# A minibinder for a bacterial universal stress protein

The target is a bacterial universal stress protein.

Target sequence: MRILVALDQSPFATKVLEKALLLAKHQTAALTIMTVAEDFMDIGDYMDTTAVTDKLFQAAKKAAEGYAAKAKAAEVEASVVVEQGVSPANLIISQAESGKFDLIVMGHQGKSGLSRFLIGSVASRVVSHAPCSVLVIR

Starting binder sequence: MEEVYDVKSEEELKELAEKLGIPYDPDEDPVLYPGPYDPDNPEADILPIPLPVGDDWLFRVDFFSDGTLRFLGAEKLEQ

Predicted structure:
Amino acid sequence: MRILVALDQSPFATKVLEKALLLAKHQTAALTIMTVAEDFMDIGDYMDTTAVTDKLFQAAKKAAEGYAAKAKAAEVEASVVVEQGVSPANLIISQAESGKFDLIVMGHQGKSGLSRFLIGSVASRVVSHAPCSVLVIR
Amino acid sequence: MEEVYDVKSEEELKELAEKLGIPYDPDEDPVLYPGPYDPDNPEADILPIPLPVGDDWLFRVDFFSDGTLRFLGAEKLEQ
Repeated sequence: MRILVALDQSPFATKVLEKALLLAKHQTAALTIMTVAEDFMDIGDYMDTTAVTDKLFQAAKKAAEGYAAKAKAAEVEASVVVEQGVSPANLIISQAESGKFDLIVMGHQGKSGLSRFLIGSVASRVVSHAPCSVLVIR
Repeated sequence: MEEVYDVKSEEELKELAEKLGIPYDPDEDPVLYPGPYDPDNPEADILPIPLPVGDDWLFRVDFFSDGTLRFLGAEKLEQ
């Protein structure tokens, strides 16, 4: 069994990771921790955004290192993927396809912190298009 | 309870959890969205994935293509 856990840098990501670790340990599953850095669509007439996108990528990478350390402390072997792009949902779906994951674990909400009763746009798109089951943590 | 229970909704699962004394909340606990249908094995059950409940529980629940949830048992975790 292969589990992909998709995490952002919000405080809620810790709860999402804890549920994924619980499952990976209980199921003796291979766990991959994925973080996604936002990228901006080039609109042609703006100045160079490279410094901003590099900063966002380094933050995602640092978060992934922290999540991997937490997994190791819980005695769960985890791989790490750090991706950057304009569509976090599409990156998550593509990773699940290419890595042949059996389960995606992700949060109900992104950075906006919507109501626990309303699924966020990233999670909604992943649920609709994922090649496998999706566990949404609330 | 030792028997397998088929329920048709998370609300019915909540009623079962209440009878078992387990604090399941379908509005707060994780939601499983089953993966795509396998056309090569159309009658196969969805891969059984334990459902985390609260901080301390795993429910063993099978999801069926007809919408049935089969409760197989619950395990209380110690940290």

All structures and binding outcomes described here come from computed models of the complex, not from measurement.

## 1. L32Q/Y33R

In the binder's second strand, Leu32 rests on target Leu135, while Tyr33 lies against target Val127 and Val136 and pairs its backbone with Val134. The modelled interface deteriorates sharply, and no reliable pose emerges. Two polar side chains probably suit this hydrophobic surface poorly, though their separate effects are unknown.

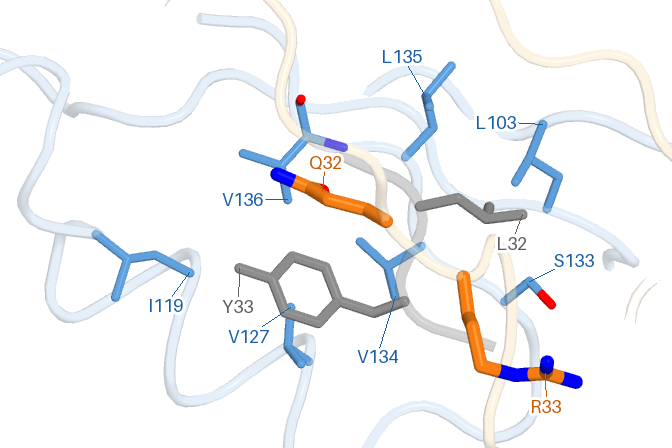
L32Q/Y33R overlaid on the parent pose near target Val127, Leu135 and Val136, with old side chains gray, new ones orange and target residues blue. Here and below, any dashes link polar atoms that lie close in one sampled model; the text follows the consensus of the predictions, so the two can differ.

## 2. P26N/D27N/L51F

Binder loop residue Pro26 hydrogen-bonds through its backbone to target Arg138, and Asp27 touches target Phe117. In the third strand, Leu51 grazes target Leu135. The substitutions bring a predicted loss and leave the binder's placement uncertain. A looser loop, a missing charge or the bulkier phenylalanine could each contribute.

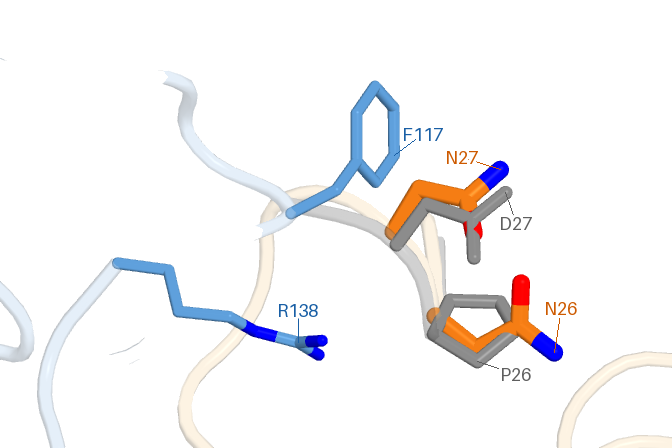
P26N and D27N beside target Phe117 and Arg138.

## 3. Y33P/I46V

Binder Tyr33 supplies both packing and backbone pairing to the target, whereas Ile46, in the third strand, only brushes target Ser133. This design is expected to reduce affinity greatly and has no dependable pose. Proline is the likelier cause, since it lacks an amide hydrogen and fits poorly into a paired strand.

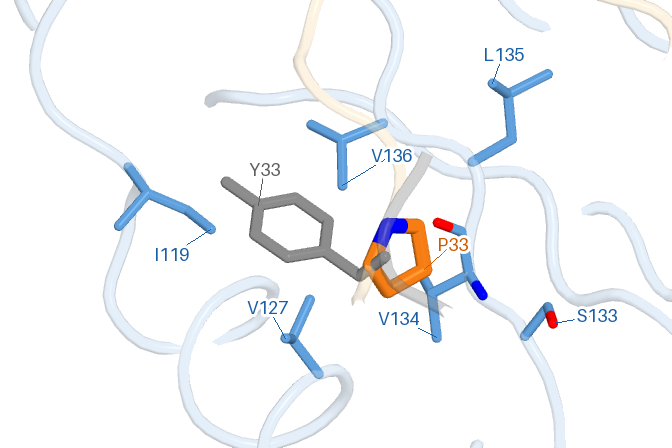
Y33P overlaid on the parent pose near target Val127, Val134 and Val136.

## 4. E28W/P52W

Binder loop residue Glu28 forms a salt bridge with target Arg116, and third-strand Pro52 nestles against target Lys19, Leu23 and Leu135. The design ranks lower, with its binding geometry unresolved. Tryptophan cannot reproduce the ion pair, and it may be too large for the space that proline fills.

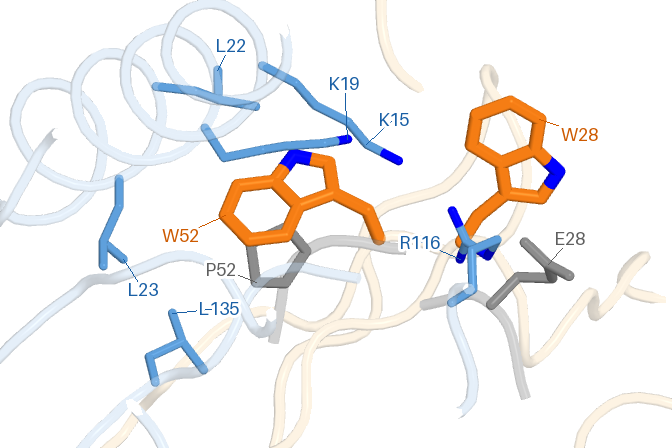
E28W and P52W with target Lys19, Leu23, Arg116 and Leu135.

## 5. Y33R/L47F

Binder Tyr33 covers target Val127 and Val136, and third-strand Leu47 makes marginal contact with target Asp102. The ranking is essentially unchanged, and the parent sequence stays.

Arg33 keeps the backbone bond to target Val134 and the contact with Val127, but no longer packs against Val136. Binder Phe47 skims target Ser133, and binder Asp55 gains a salt bridge to target Lys19. Arginine's aliphatic stem may partly replace the ring. Its acceptance here points to L32Q as the main liability in design 1, although compensation in the present design is possible.

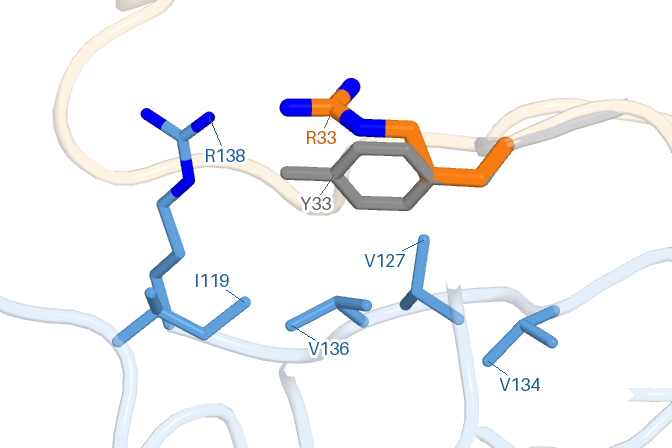
Y33R near target Val127, Val134 and Val136.

## 6. P30Q/V31I

Just before the binder's second strand, Pro30 sits on target Leu135 and Ile137. Binder Val31 pairs its backbone with target Val136 and leans against Arg138. The modelled interface deteriorates, and the binder cannot be placed with confidence. Glutamine plausibly gives up a rigid, nonpolar contact, though isoleucine's extra bulk may also matter.

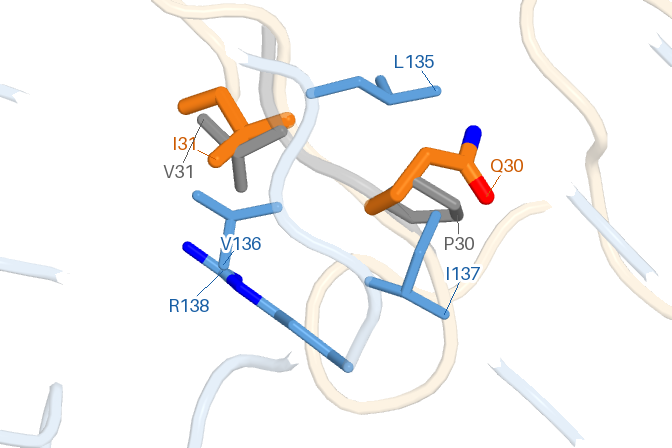
P30Q/V31I along target Leu135, Val136, Ile137 and Arg138.

## 7. P36E/E75G

Binder loop residue Pro36 meets target Pro131 and Cys132, while fifth-strand Glu75 hydrogen-bonds to target His26. The result is a predicted loss without a trustworthy pose. Glutamate brings charge to a largely nonpolar contact, and glycine removes a hydrogen-bonding side chain and may loosen the strand.

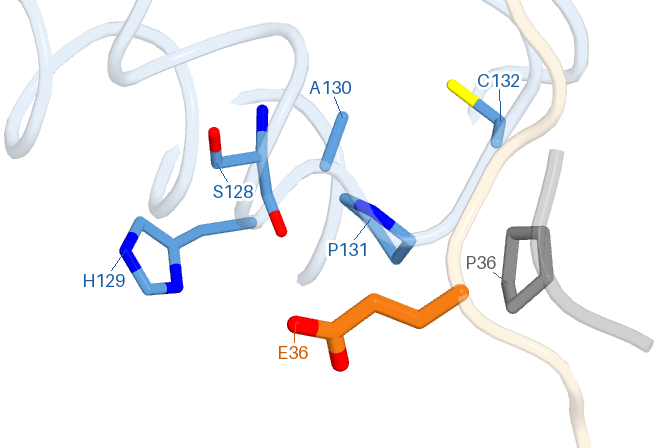
P36E beside target Ala130, Pro131 and Cys132.

## 8. P30V/Y33L

Binder Pro30 and Tyr33 lie over the hydrophobic side chains of target Leu135 and Ile137, and Val127 and Val136, respectively. Their replacement is expected to reduce affinity, and the complex is poorly defined. Both new residues are nonpolar, which suggests that shape or backbone rigidity matters as well as hydrophobicity.

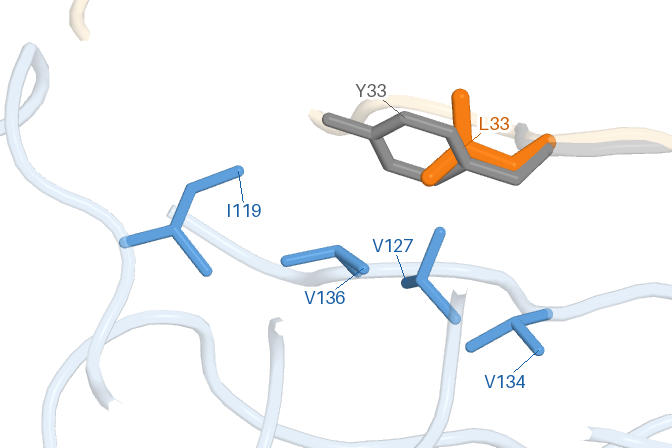
Y33L near target Ile119, Val127 and Val136.

## 9. E28K/E75M

Binder Glu28 pairs with target Arg116, and binder Glu75 with target His26. The modelled interface holds roughly level, so neither substitution is kept.

Lys28 barely reaches target Arg138, and Met75 only grazes His26, against which binder Leu77 now packs. The two polar interactions appear dispensable, or else the added packing offsets them. This shifts suspicion toward P52W in design 4 and P36E in design 7, without isolating either.

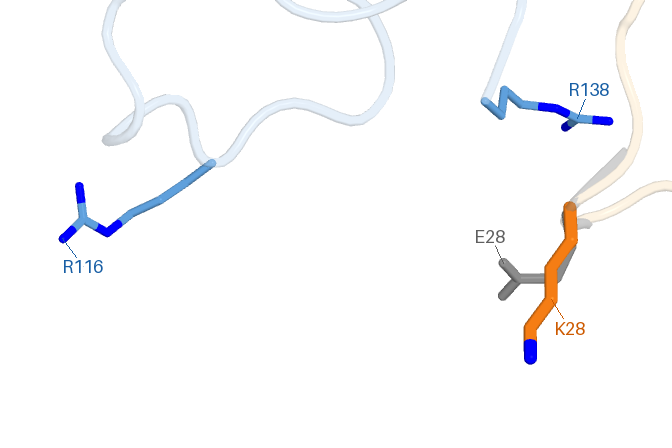
E28K with target Arg116 and Arg138.

## 10. P26Y/Y33W

Binder Pro26 offers its backbone to target Arg138, and Tyr33 lies on the target's Val127 and Val136. With larger aromatics at both positions, the design ranks lower and yields no convincing pose. The indole may fit the valines badly, or the loop may depend on proline's constraint.

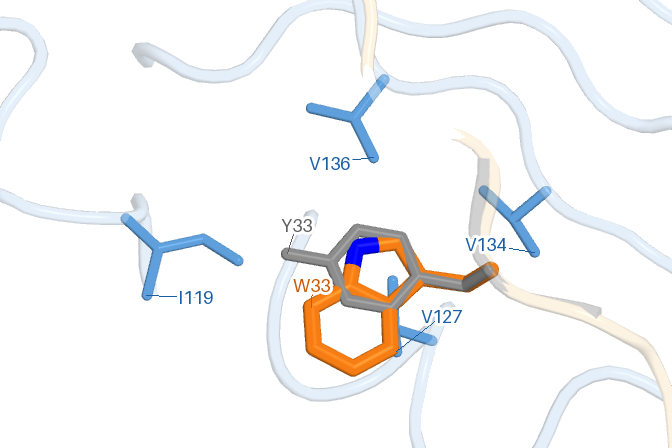
Y33W near target Ile119, Val127 and Val136.

## 11. P52D/L58T

Binder Pro52 contacts target Lys19, Leu23 and Leu135, and fourth-strand Leu58 contacts target Leu22 and His26. A predicted loss follows, with no well-supported arrangement of the chains. Aspartate and threonine probably cover these leucines poorly, whatever attraction the acid might have for Lys19.

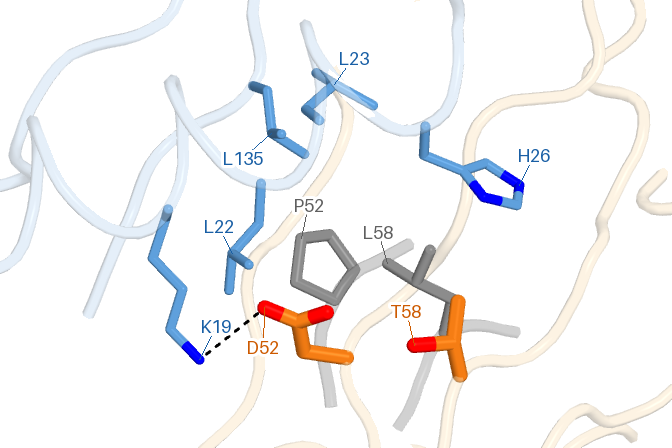
P52D/L58T facing target Lys19, Leu22, Leu23, His26 and Leu135.

## 12. L58M/A74P

Binder Leu58 rests on target Leu22 and His26, while fifth-strand Ala74 has no persistent target contact. The modelled interface improves, and this design becomes the parent sequence.

Met58 packs against His26 alone, and Pro74 also stays clear of the target. Binder Leu47 and Pro50 gain contact with target Met1, binder Ile49 moves from Met1 to target Ser133, and binder Gly54 loses its backbone bond to target Lys19. These shifts suggest a reseating of the binder, but neither substitution can be credited alone.

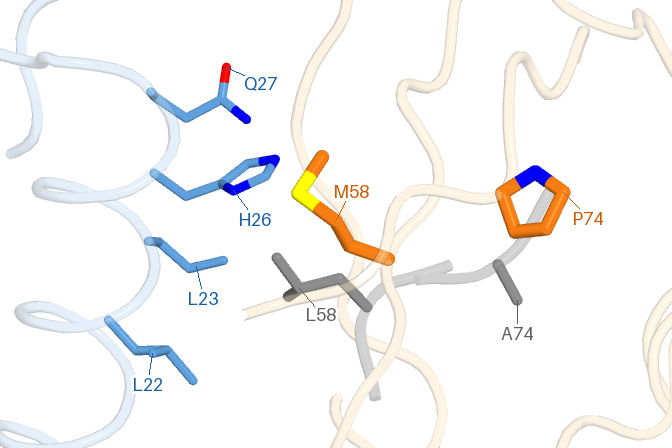
L58M/A74P with target Leu22, Leu23, His26 and Gln27.

## 13. Y37P/I46V

Neither binder loop residue Tyr37 nor third-strand Ile46 touches the target consistently in the new parent. Predicted affinity stays about the same, and the parent is retained. The replacements also make no lasting contact, which probably explains their neutrality. Tolerance of I46V here further implicates Y33P in design 3.

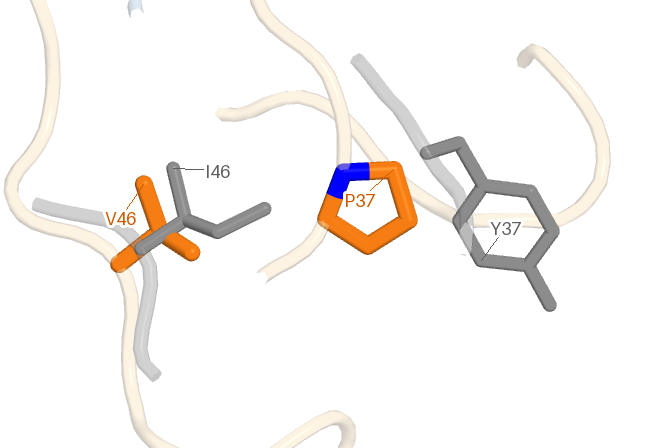
Y37P/I46V, with no target residue close enough to be drawn.

## 14. P26W/L77M

Binder Pro26 bonds through its backbone to target Arg138, and binder loop residue Leu77 lies against target Leu22 and His26. This design ranks lower than its parent. Trp26 and Met77 preserve those same interactions, so the contacts do not explain the decline. Every design replacing Pro26 has lost ground, hinting at a conformational role, though each carries other substitutions too.

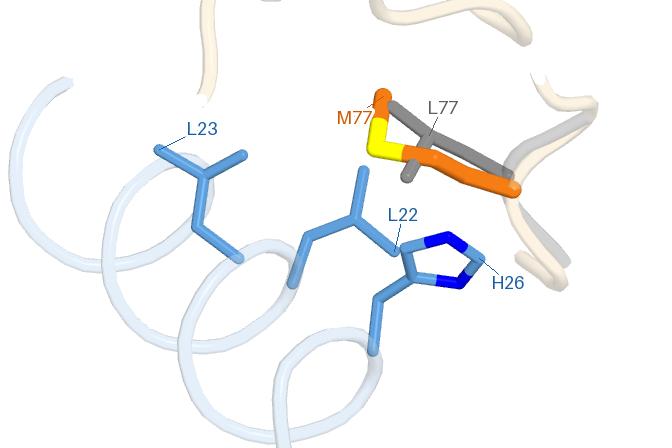
L77M beside target Leu22, Leu23 and His26.

## 15. P50S/M58L/K76E

In the binder's third strand, Pro50 packs against target Met1, Leu23, Gln27 and Leu103. Binder Met58 rests on target His26, which fifth-strand Lys76 just brushes. Together the substitutions are expected to enhance affinity, and all three pass into the parent sequence.

The backbones of Ser50 and binder Pro48 now hydrogen-bond to target Gln27. The restored Leu58 contacts both Leu22 and His26, while Glu76 makes no steady contact. Binder Glu10 gains a salt bridge to target Arg138, and binder Phe63 meets target Ser133. Three binder contacts disappear: Pro36 with target Cys132, Leu47 with Met1, and Ile49 with Ser133.

Replacing proline frees a backbone amide and may let the strand settle against Gln27, although the gain belongs to the combination.

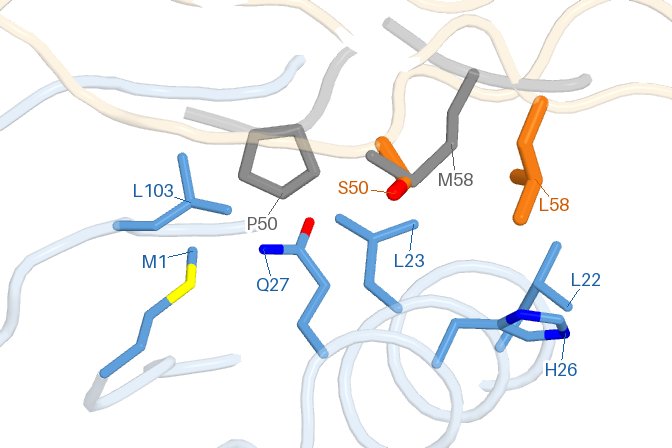
P50S and M58L with target Leu22, Leu23, His26 and Gln27.

## 16. E2S/D45N

Binder Glu2 and Asp45 both occupy loops and lack stable target contacts. The design brings a predicted gain and is adopted as the parent sequence. Ser2 and Asn45 are likewise out of contact, so direct interactions offer no explanation. Removing two negative charges might ease repulsion within this acidic binder.

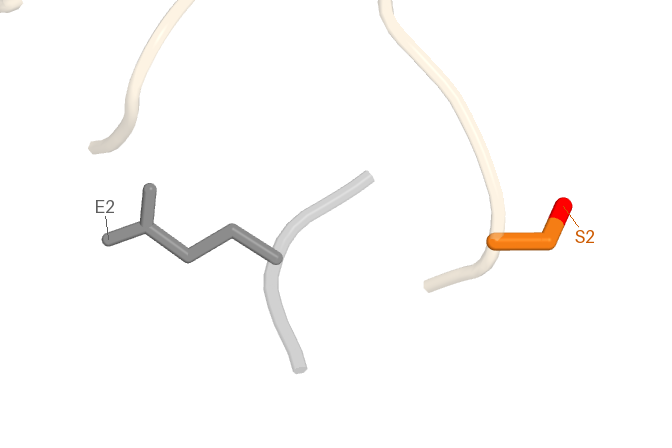
E2S with the old binder overlaid on the new pose and no target residue near enough to be drawn.

## What the predictions favor

Design 16 is the best overall, ranking far above the starting binder with a confidently modelled interface. It carries E2S/D45N/P50S/A74P/K76E, with position 58 back at leucine.

Final binder sequence: MSEVYDVKSEEELKELAEKLGIPYDPDEDPVLYPGPYDPDNPEANILPISLPVGDDWLFRVDFFSDGTLRFLGPEELEQ

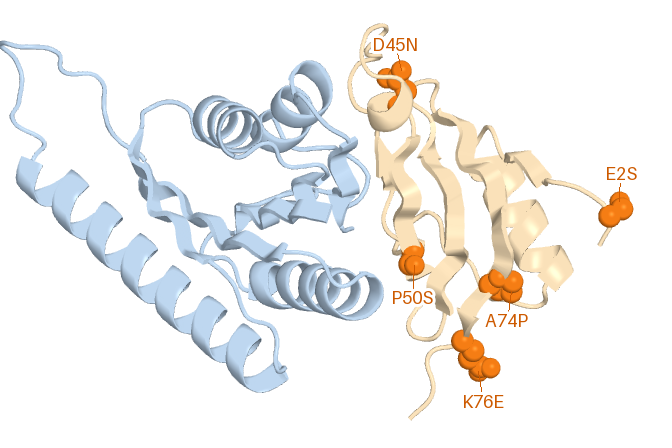
The complete complex, with the target pale blue, the binder pale orange and side chains that differ from the start as orange spheres.

The predictions favor a binder strand paired with the target's own, joining binder Val31 and Tyr33 to target Val136 and Val134 through backbone hydrogen bonds. Around it they favor fitted nonpolar side chains, with binder Pro30 and Leu32 over target Leu135, and Pro36 against target Pro131. Position 33 needs a strand-compatible residue that reaches target Val127: tyrosine serves, and arginine is tolerated in one combination.

Along the target helix bearing Lys19, Leu22, Leu23 and His26, the models prefer compact Pro52 and aliphatic Ile49, Leu58 and Leu77 on the binder. Target Gln27 is served by the backbone at binder positions 48 and 50. Target Arg138 engages binder Glu10 and the backbones of Pro26 and Asp29. Binder Glu28 pairs with target Lys15 and Arg116, and binder Glu75 with target His26, but both glutamates appear replaceable.

The changes to avoid, as inferred from combined substitutions, are proline at binder position 33, polar residues at 32, 36, 52 or 58, tryptophan at 33 or 52, and the loss of Pro26 or Pro30. The predictions favor preserving this core and varying its margins, including positions that do not touch the target.